Substitutions in a minibinder against 5-formyltetrahydrofolate cyclo-ligase

The target is 5-formyltetrahydrofolate cyclo-ligase from Cyclobacteriaceae: MIPAKEYIREKYKKKRAVLSDQDKMDLDHKILARAIDWLKSGDFPKKAHLFLPIGKQKEVDTFPLLEWFWENGWDVYSSKISSKSLDMETIFLEPNTSFTTSTWGIPFPNHYQEVEVQEFSLIFLPLLAYDRSGYRIGFGKGYYDKFLAGIDFDPVKVGLSYFTPEPSLPYECHDIPLDFCITPEKIFTF

The starting binder, which serves as the first template: NRSRRILTPEERKIIEEFLEDFIKKLERILEKLKNAESDYEYRRYAKKIARVVAYIGSFLEQF

Computed backbone of the complex, before any changes:
Amino acid sequence: MIPAKEYIREKYKKKRAVLSDQDKMDLDHKILARAIDWLKSGDFPKKAHLFLPIGKQKEVDTFPLLEWFWENGWDVYSSKISSKSLDMETIFLEPNTSFTTSTWGIPFPNHYQEVEVQEFSLIFLPLLAYDRSGYRIGFGKGYYDKFLAGIDFDPVKVGLSYFTPEPSLPYECHDIPLDFCITPEKIFTF
Amino acid sequence: NRSRRILTPEERKIIEEFLEDFIKKLERILEKLKNAESDYEYRRYAKKIARVVAYIGSFLEQF
Repeated sequence: MIPAKEYIREKYKKKRAVLSDQDKMDLDHKILARAIDWLKSGDFPKKAHLFLPIGKQKEVDTFPLLEWFWENGWDVYSSKISSKSLDMETIFLEPNTSFTTSTWGIPFPNHYQEVEVQEFSLIFLPLLAYDRSGYRIGFGKGYYDKFLAGIDFDPVKVGLSYFTPEPSLPYECHDIPLDFCITPEKIFTF
Repeated sequence: NRSRRILTPEERKIIEEFLEDFIKKLERILEKLKNAESDYEYRRYAKKIARVVAYIGSFLEQF
């Protein structure tokens, strides 16, 4: 079980690493366009939780989506990891705030508010891989599954990926699957 | 053998606080389930309860 997850993590880290800067930019643009079209077609309460991309890990670039959310009147929340626990702490991203990037490529908002968890309608989840049932594999810390278990509402859970889903991935009974995954070519529904 | 391990007072406190917190969360989710406006919404909250219960079980396995 654990070795199987680590094999998948290493596989997808390598798949990301071989993306050229230009290929990544093109894929990011396609994902953004598809996400915006999907958001416009829905009738979502305008509160979203959005991960900030770690550039060194070649995560999907969510900054243009953040800007679109702000331009369209959405409240946007994100998370930081508490130094005292494995718990993710919720922050409100103040509109048009700028970001400072750490030496490891971790973006940090220059203006934010630590807030109690708000009932957001959508959460965008970082991942390395996902399967046809919506189970995902991330960097191995379980922060998002713990976070999702700890909220008392049920947001729509959306992955962003450059890649198509695996047929099946190892998962635990407490793992929480995605509802959708947006890729450059299509939106997968689970 | 974990079945024979003695819990420390600190471990007991962690377990108790965790369970109290999650029971309150389950009660709130149950209220949302009771107030669901569609079968789809109802089923989503029912599934959420099942997943929270699975998470509680996974947490307790650490002890």

Every binding outcome here comes from a predicted interface, so structures and outcomes alike are computed, not measured.

Round 1 makes Lys25His in binder helix 1, where the lysine lies against target Gly150 and hydrogen-bonds to its backbone. The substitution is predicted to be strongly deleterious and is dropped. The binder can no longer be placed reliably; perhaps a rigid imidazole fits poorly against this part of the target.

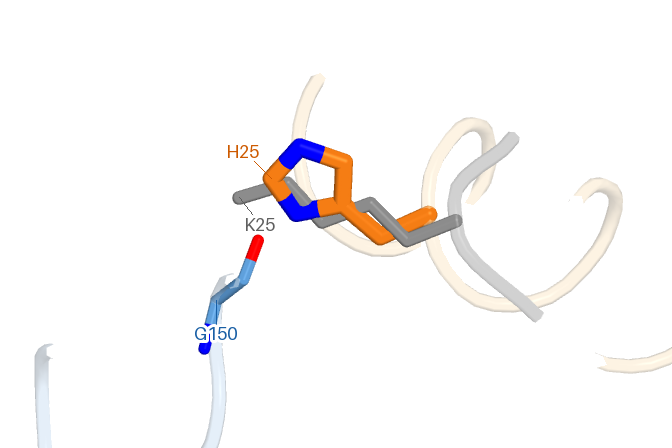
Lys25His beside target Gly150, with the old side chain gray, the new one orange and the target blue. In every panel, a dashed line is a polar contact in that particular model; the description keeps to bonds found in a majority of the models.

Round 2 tries Lys32Arg in helix 1. The lysine forms a salt bridge with target Glu119 and touches Asp152 and Phe153. Arginine is predicted to be beneficial and enters the template. It keeps those contacts and adds a salt bridge and a backbone hydrogen bond to Asp152, probably because its broad guanidinium group can serve both acids. Binder Lys48 also rearranges its contacts.

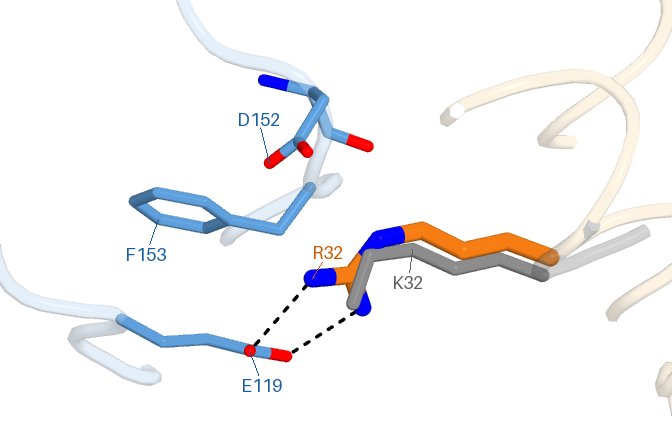
Lys32Arg with target Glu119, Asp152 and Phe153.

In round 3, Arg51Tyr replaces a helix 2 residue resting on target Ile176 and Pro177. The change is predicted to be beneficial and is carried forward. Tyrosine touches the same pair, while binder Val52 gains contact with target Ala149 and binder Tyr55 loses target His174. An aromatic ring plausibly suits this nonpolar patch better than a charge does.

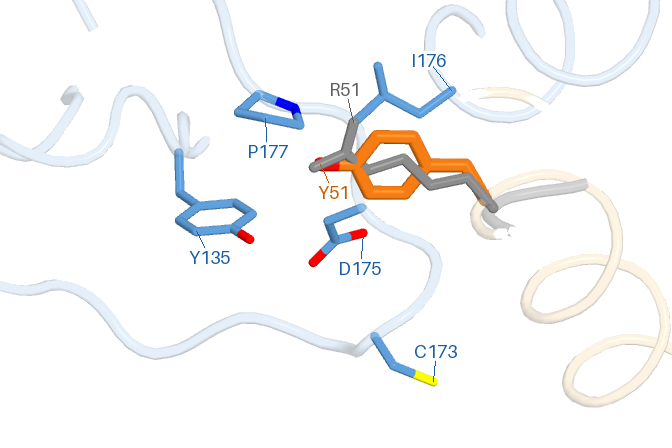
Arg51Tyr with target Tyr135, Cys173, Asp175, Ile176 and Pro177.

Round 4 combines Arg32Tyr+Val52Ile+Tyr55Asn. Arg32 bridges target Glu119 and Asp152; in helix 2, Val52 touches target Ala149, and Tyr55 covers Lys146 and Ala149. The set is predicted to be strongly deleterious, so the template stands. No dependable complex emerges. Lost salt bridges are a likely cause, but the effects cannot be separated.

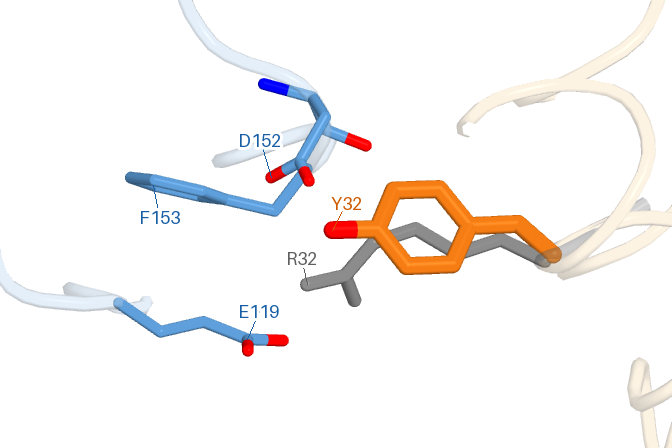
Arg32Tyr overlaid on the template's pose, with target Glu119, Asp152 and Phe153.

Round 5 alters helix 1 with Phe22Tyr+Lys25Ile+Leu30Tyr. In the template, Phe22 meets target Ala149 and Gly150, Lys25 simply rests on Gly150, and Leu30 has no lasting target contact. Predicted to be beneficial, the trio joins the template. The contacts at these positions are unchanged and binder Arg28 loses its salt bridge to target Asp152, leaving the gain unexplained. Position 25 evidently can do without a charge.

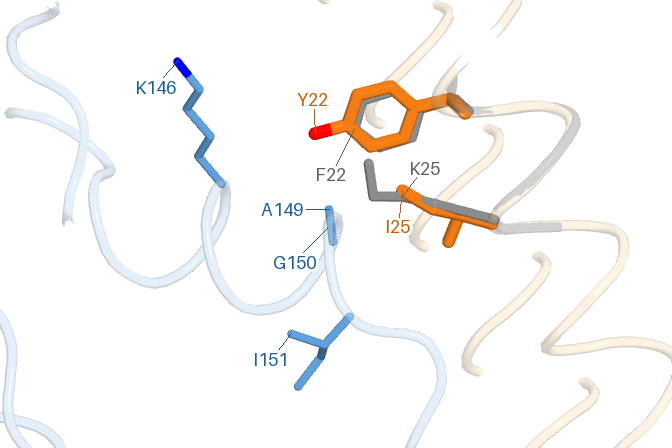
Phe22Tyr+Lys25Ile with target Lys146, Ala149, Gly150 and Ile151.

Round 6 tests Arg32Lys+Tyr45Arg, changing the arginine between target Glu119 and Asp152 and a helix 2 tyrosine lying on target Asp154. The pair is predicted to be deleterious and is set aside. Lys32 holds Asp152 but misses Glu119 and Phe153, and Arg45 finds no stable partner. Either loss could contribute, even though binder Arg28 regains its salt bridge.

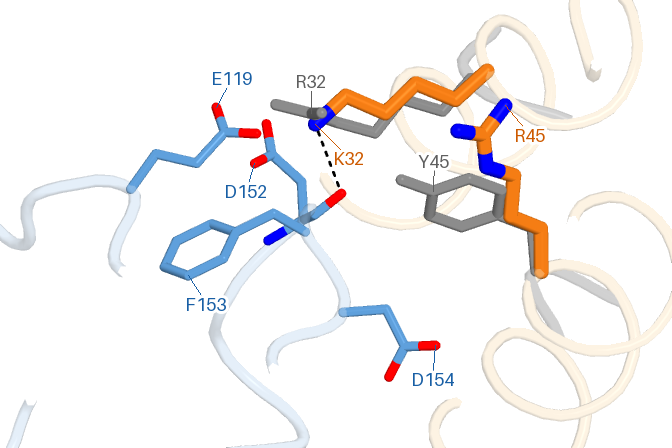
Arg32Lys+Tyr45Arg with target Glu119, Asp152, Phe153 and Asp154.

Round 7 makes Arg4Gly+Tyr51Phe. Arg4 sits in a loop without persistent target contact, while Tyr51 lies on target Ile176 and Pro177. The effect is predicted to be neutral, and the template is unchanged. Phenylalanine covers the same pair, suggesting that the ring matters more than the hydroxyl.

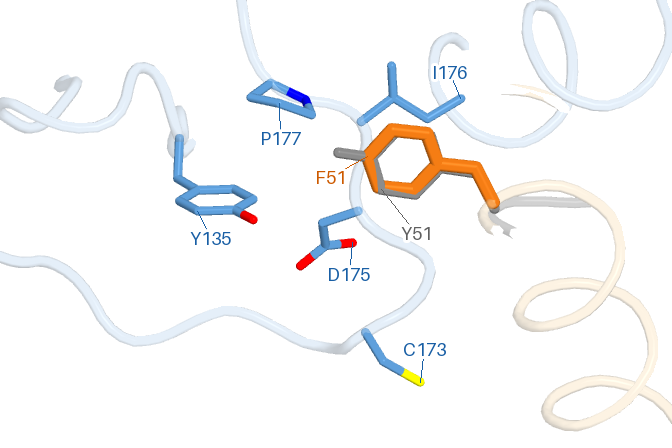
Tyr51Phe with target Tyr135, Cys173, Asp175, Ile176 and Pro177.

Round 8 puts Arg44His+Ala54Glu+Tyr55Asp into helix 2. Arg44 forms salt bridges with target Asp154 and Asp179, near the like-charged Lys157. Ala54 touches target Cys173 and His174, and Tyr55 touches Lys146 and Ala149. The combination is predicted to be strongly deleterious and is discarded. Its placement is uncertain, but removing a positive charge and adding two acids probably clashes with this aspartate-rich site.

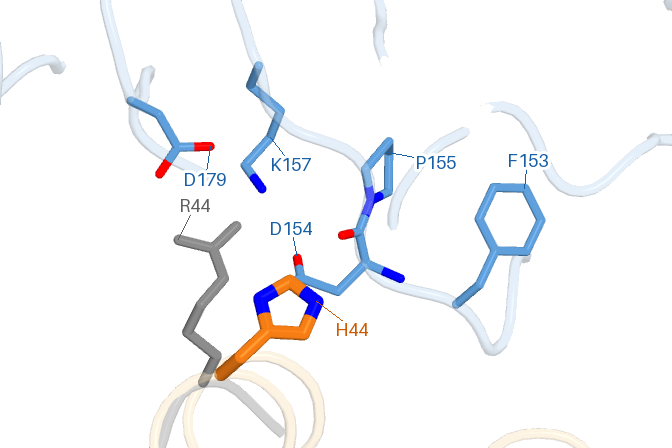
Arg44His overlaid on the template's pose, with target Asp154, Lys157 and Asp179.

Round 9 tries Tyr45Asn+Ala54Thr+Ser58Asn, also in helix 2. Tyr45 contacts target Asp154, Ala54 meets Cys173 and His174, and Ser58 meets His174. Together they are predicted to be highly deleterious, and none is kept. The binder has no well-defined position. Crowding near His174 or loss of the Tyr45 ring might be responsible.

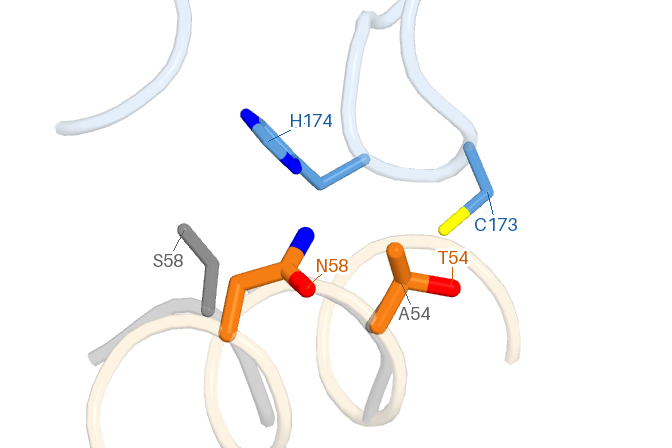
Ala54Thr+Ser58Asn overlaid on the template's pose, with target Cys173 and His174.

Round 10 applies Ile25Val+Lys48Ser+Tyr55Asp. Ile25 touches target Gly150, and Tyr55 touches Lys146 and Ala149. From helix 2, Lys48 hydrogen-bonds to the backbone of target Leu148 and Ile151 and runs along Ile151 to Phe153. The result is predicted to be strongly deleterious, leaving the template in place. No reliable arrangement is found. Serine is presumably too short for those bonds, though the other substitutions may share the blame.

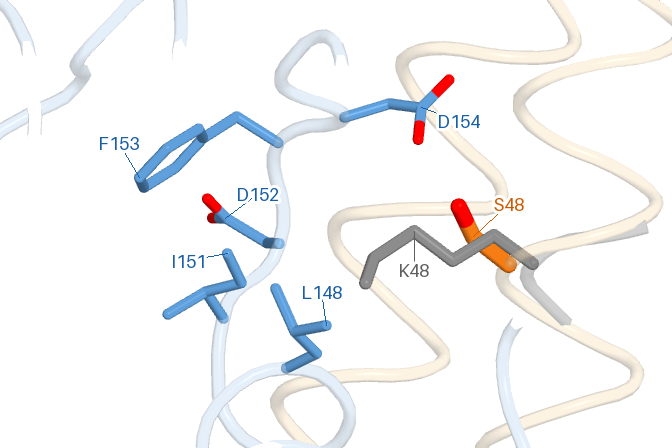
Lys48Ser overlaid on the template's pose, with target Leu148 and Ile151 to Asp154.

Round 11 introduces Asp21Lys+Glu41Lys, in helices 1 and 2 respectively, where neither acid consistently touches the target. The pair is predicted to be beneficial, and this variant becomes the template. Neither lysine makes a lasting contact, so contacts do not explain the gain. A more positive binder may be drawn to the acidic site at longer range.

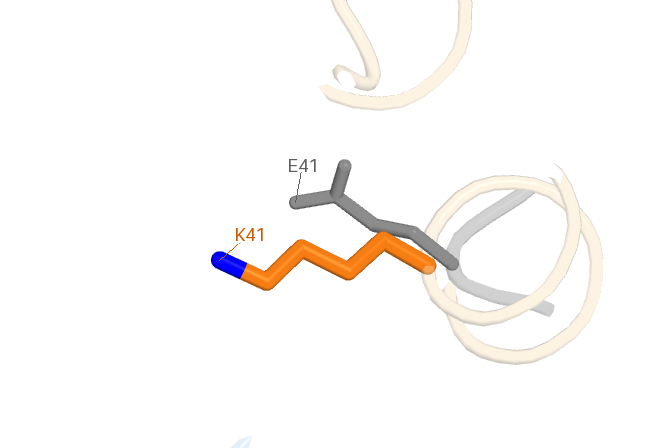
Glu41Lys, with no target residue close enough to draw.

Round 12 makes Lys48Leu+Val52Met. Lys48 bonds to the backbone of target Leu148 and Ile151, and Val52 rests on target Ala149. This variant is predicted to be deleterious and is not adopted. Leu48 loses the hydrogen bonds and only grazes target Phe153, Asp154 and Ile176. Met52 keeps Ala149, but binder Tyr55 and Ser58 lose target Lys146 and His174, respectively. The missing amine, well suited to backbone carbonyls at a helix end, is a likely but unisolated cause.

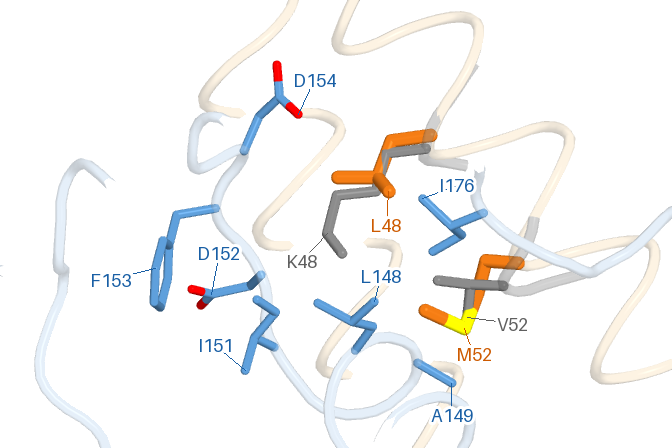
Lys48Leu+Val52Met with target Leu148, Ala149, Ile151 to Asp154 and Ile176.

In round 13, Ser58Ala removes the hydroxyl from a residue touching target His174. It is predicted to be neutral, so serine stays. Alanine keeps the contact, which implies that the hydroxyl contributes little.

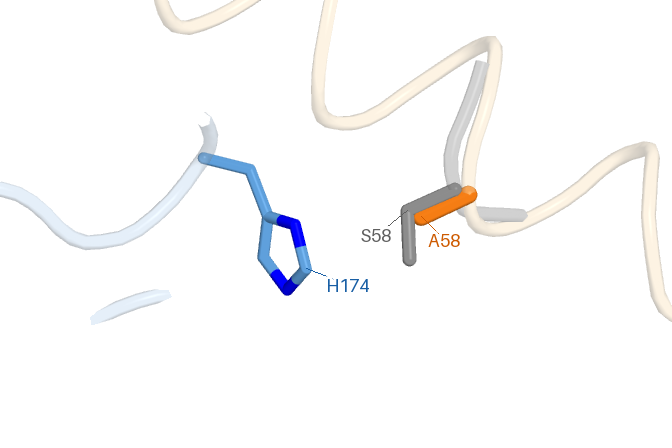
Ser58Ala beside target His174.

Round 14 tries Ser58Thr at the same contact with target His174. This too is predicted to be neutral, and the template keeps serine. Threonine adds a hydrogen bond to His174, and binder Tyr51 reaches target Asp175. The new bond may only repay the cost of displacing water.

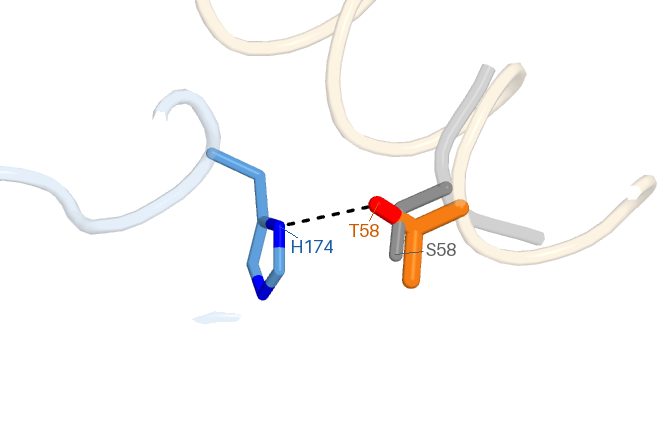
Ser58Thr beside target His174.

Round 15 makes Tyr22Trp, where the helix 1 tyrosine lies over target Ala149 and Gly150. Tryptophan is predicted to be deleterious and is rejected. It touches the same residues, but binder Tyr55 loses Ala149, and target Phe153 contacts binder Tyr45 in place of Lys48. The larger ring may disturb how helix 2 sits.

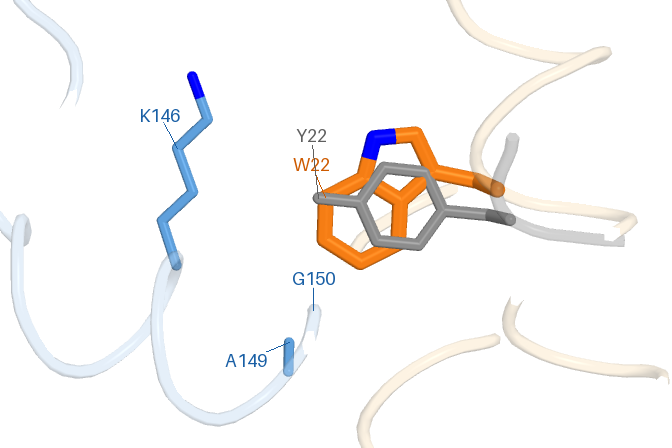
Tyr22Trp with target Lys146, Ala149 and Gly150.

Round 16 combines Arg32Tyr+Arg44Asn. Arg32 pairs with target Glu119 and Asp152, and Arg44 with target Asp154 and Asp179. The double substitution is predicted to be severely deleterious and is dropped. The complex cannot be modelled with confidence, probably because uncharged side chains cannot replace these salt bridges.

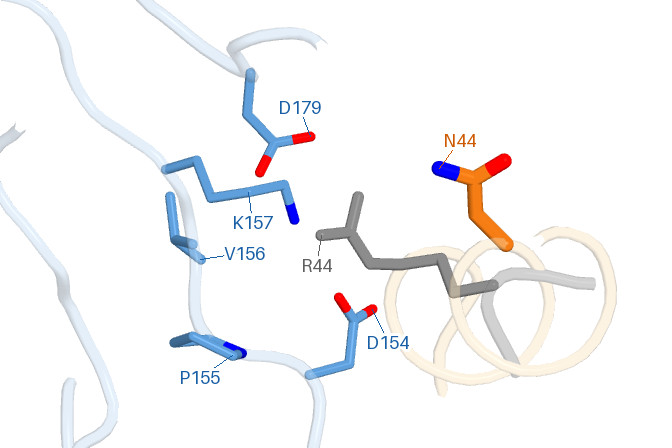
Arg44Asn overlaid on the template's pose, with target Asp154, Lys157 and Asp179.

Round 17 makes Arg32Ile alone, replacing the arginine that engages target Glu119, Asp152 and Phe153. Isoleucine is predicted to be strongly deleterious, and arginine stays. No trustworthy placement results, suggesting that the interface depends on a long, positive side chain here.

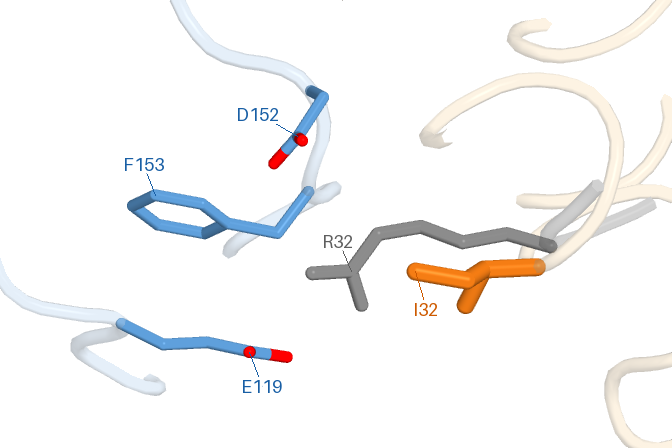
Arg32Ile overlaid on the template's pose, with target Glu119, Asp152 and Phe153.

The best design is the template from round 11, carrying Asp21Lys+Phe22Tyr+Lys25Ile+Leu30Tyr+Lys32Arg+Glu41Lys+Arg51Tyr. Its interface is confidently modelled and is predicted to be far better than the starting one: NRSRRILTPEERKIIEEFLEKYIKILERIYERLKNAESDYKYRRYAKKIAYVVAYIGSFLEQF

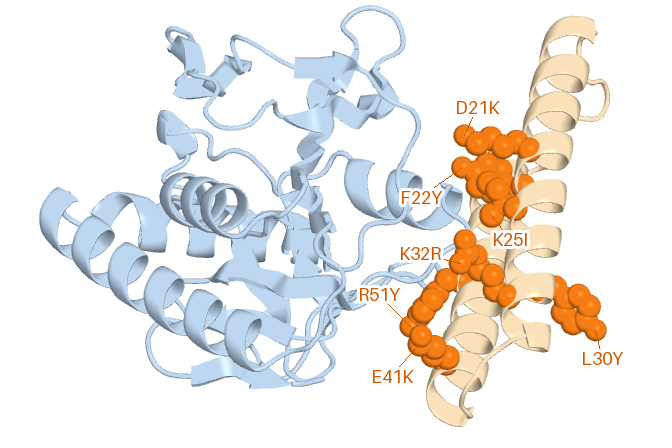
The final complex, with the target pale blue, the binder pale orange and side chains that differ from the start as orange spheres.

The predictions favor a binder that meets this target's acidic loops with long, positive side chains. The clearest case is arginine at position 32, spanning target Glu119 and Asp152. Arg44, paired with target Asp154 and Asp179, and Lys48, bonded to the target backbone, also appear important, though they are only changed alongside other residues. Replacing both acids at 21 and 41 with lysine is favored even without direct contact.

Around these charges, the predictions favor tyrosine or phenylalanine at 51 over target Ile176 and Pro177, and tyrosine rather than tryptophan at 22. Isoleucine is accepted at 25, and serine, alanine or threonine at 58. Tyr45, Ala54 and Tyr55 seem worth keeping, on the weaker evidence of combined substitutions. The predictions argue against histidine at 25, removing the positive charge at 32, and probably also neutralizing 44 or 48 or placing acids at 54 and 55.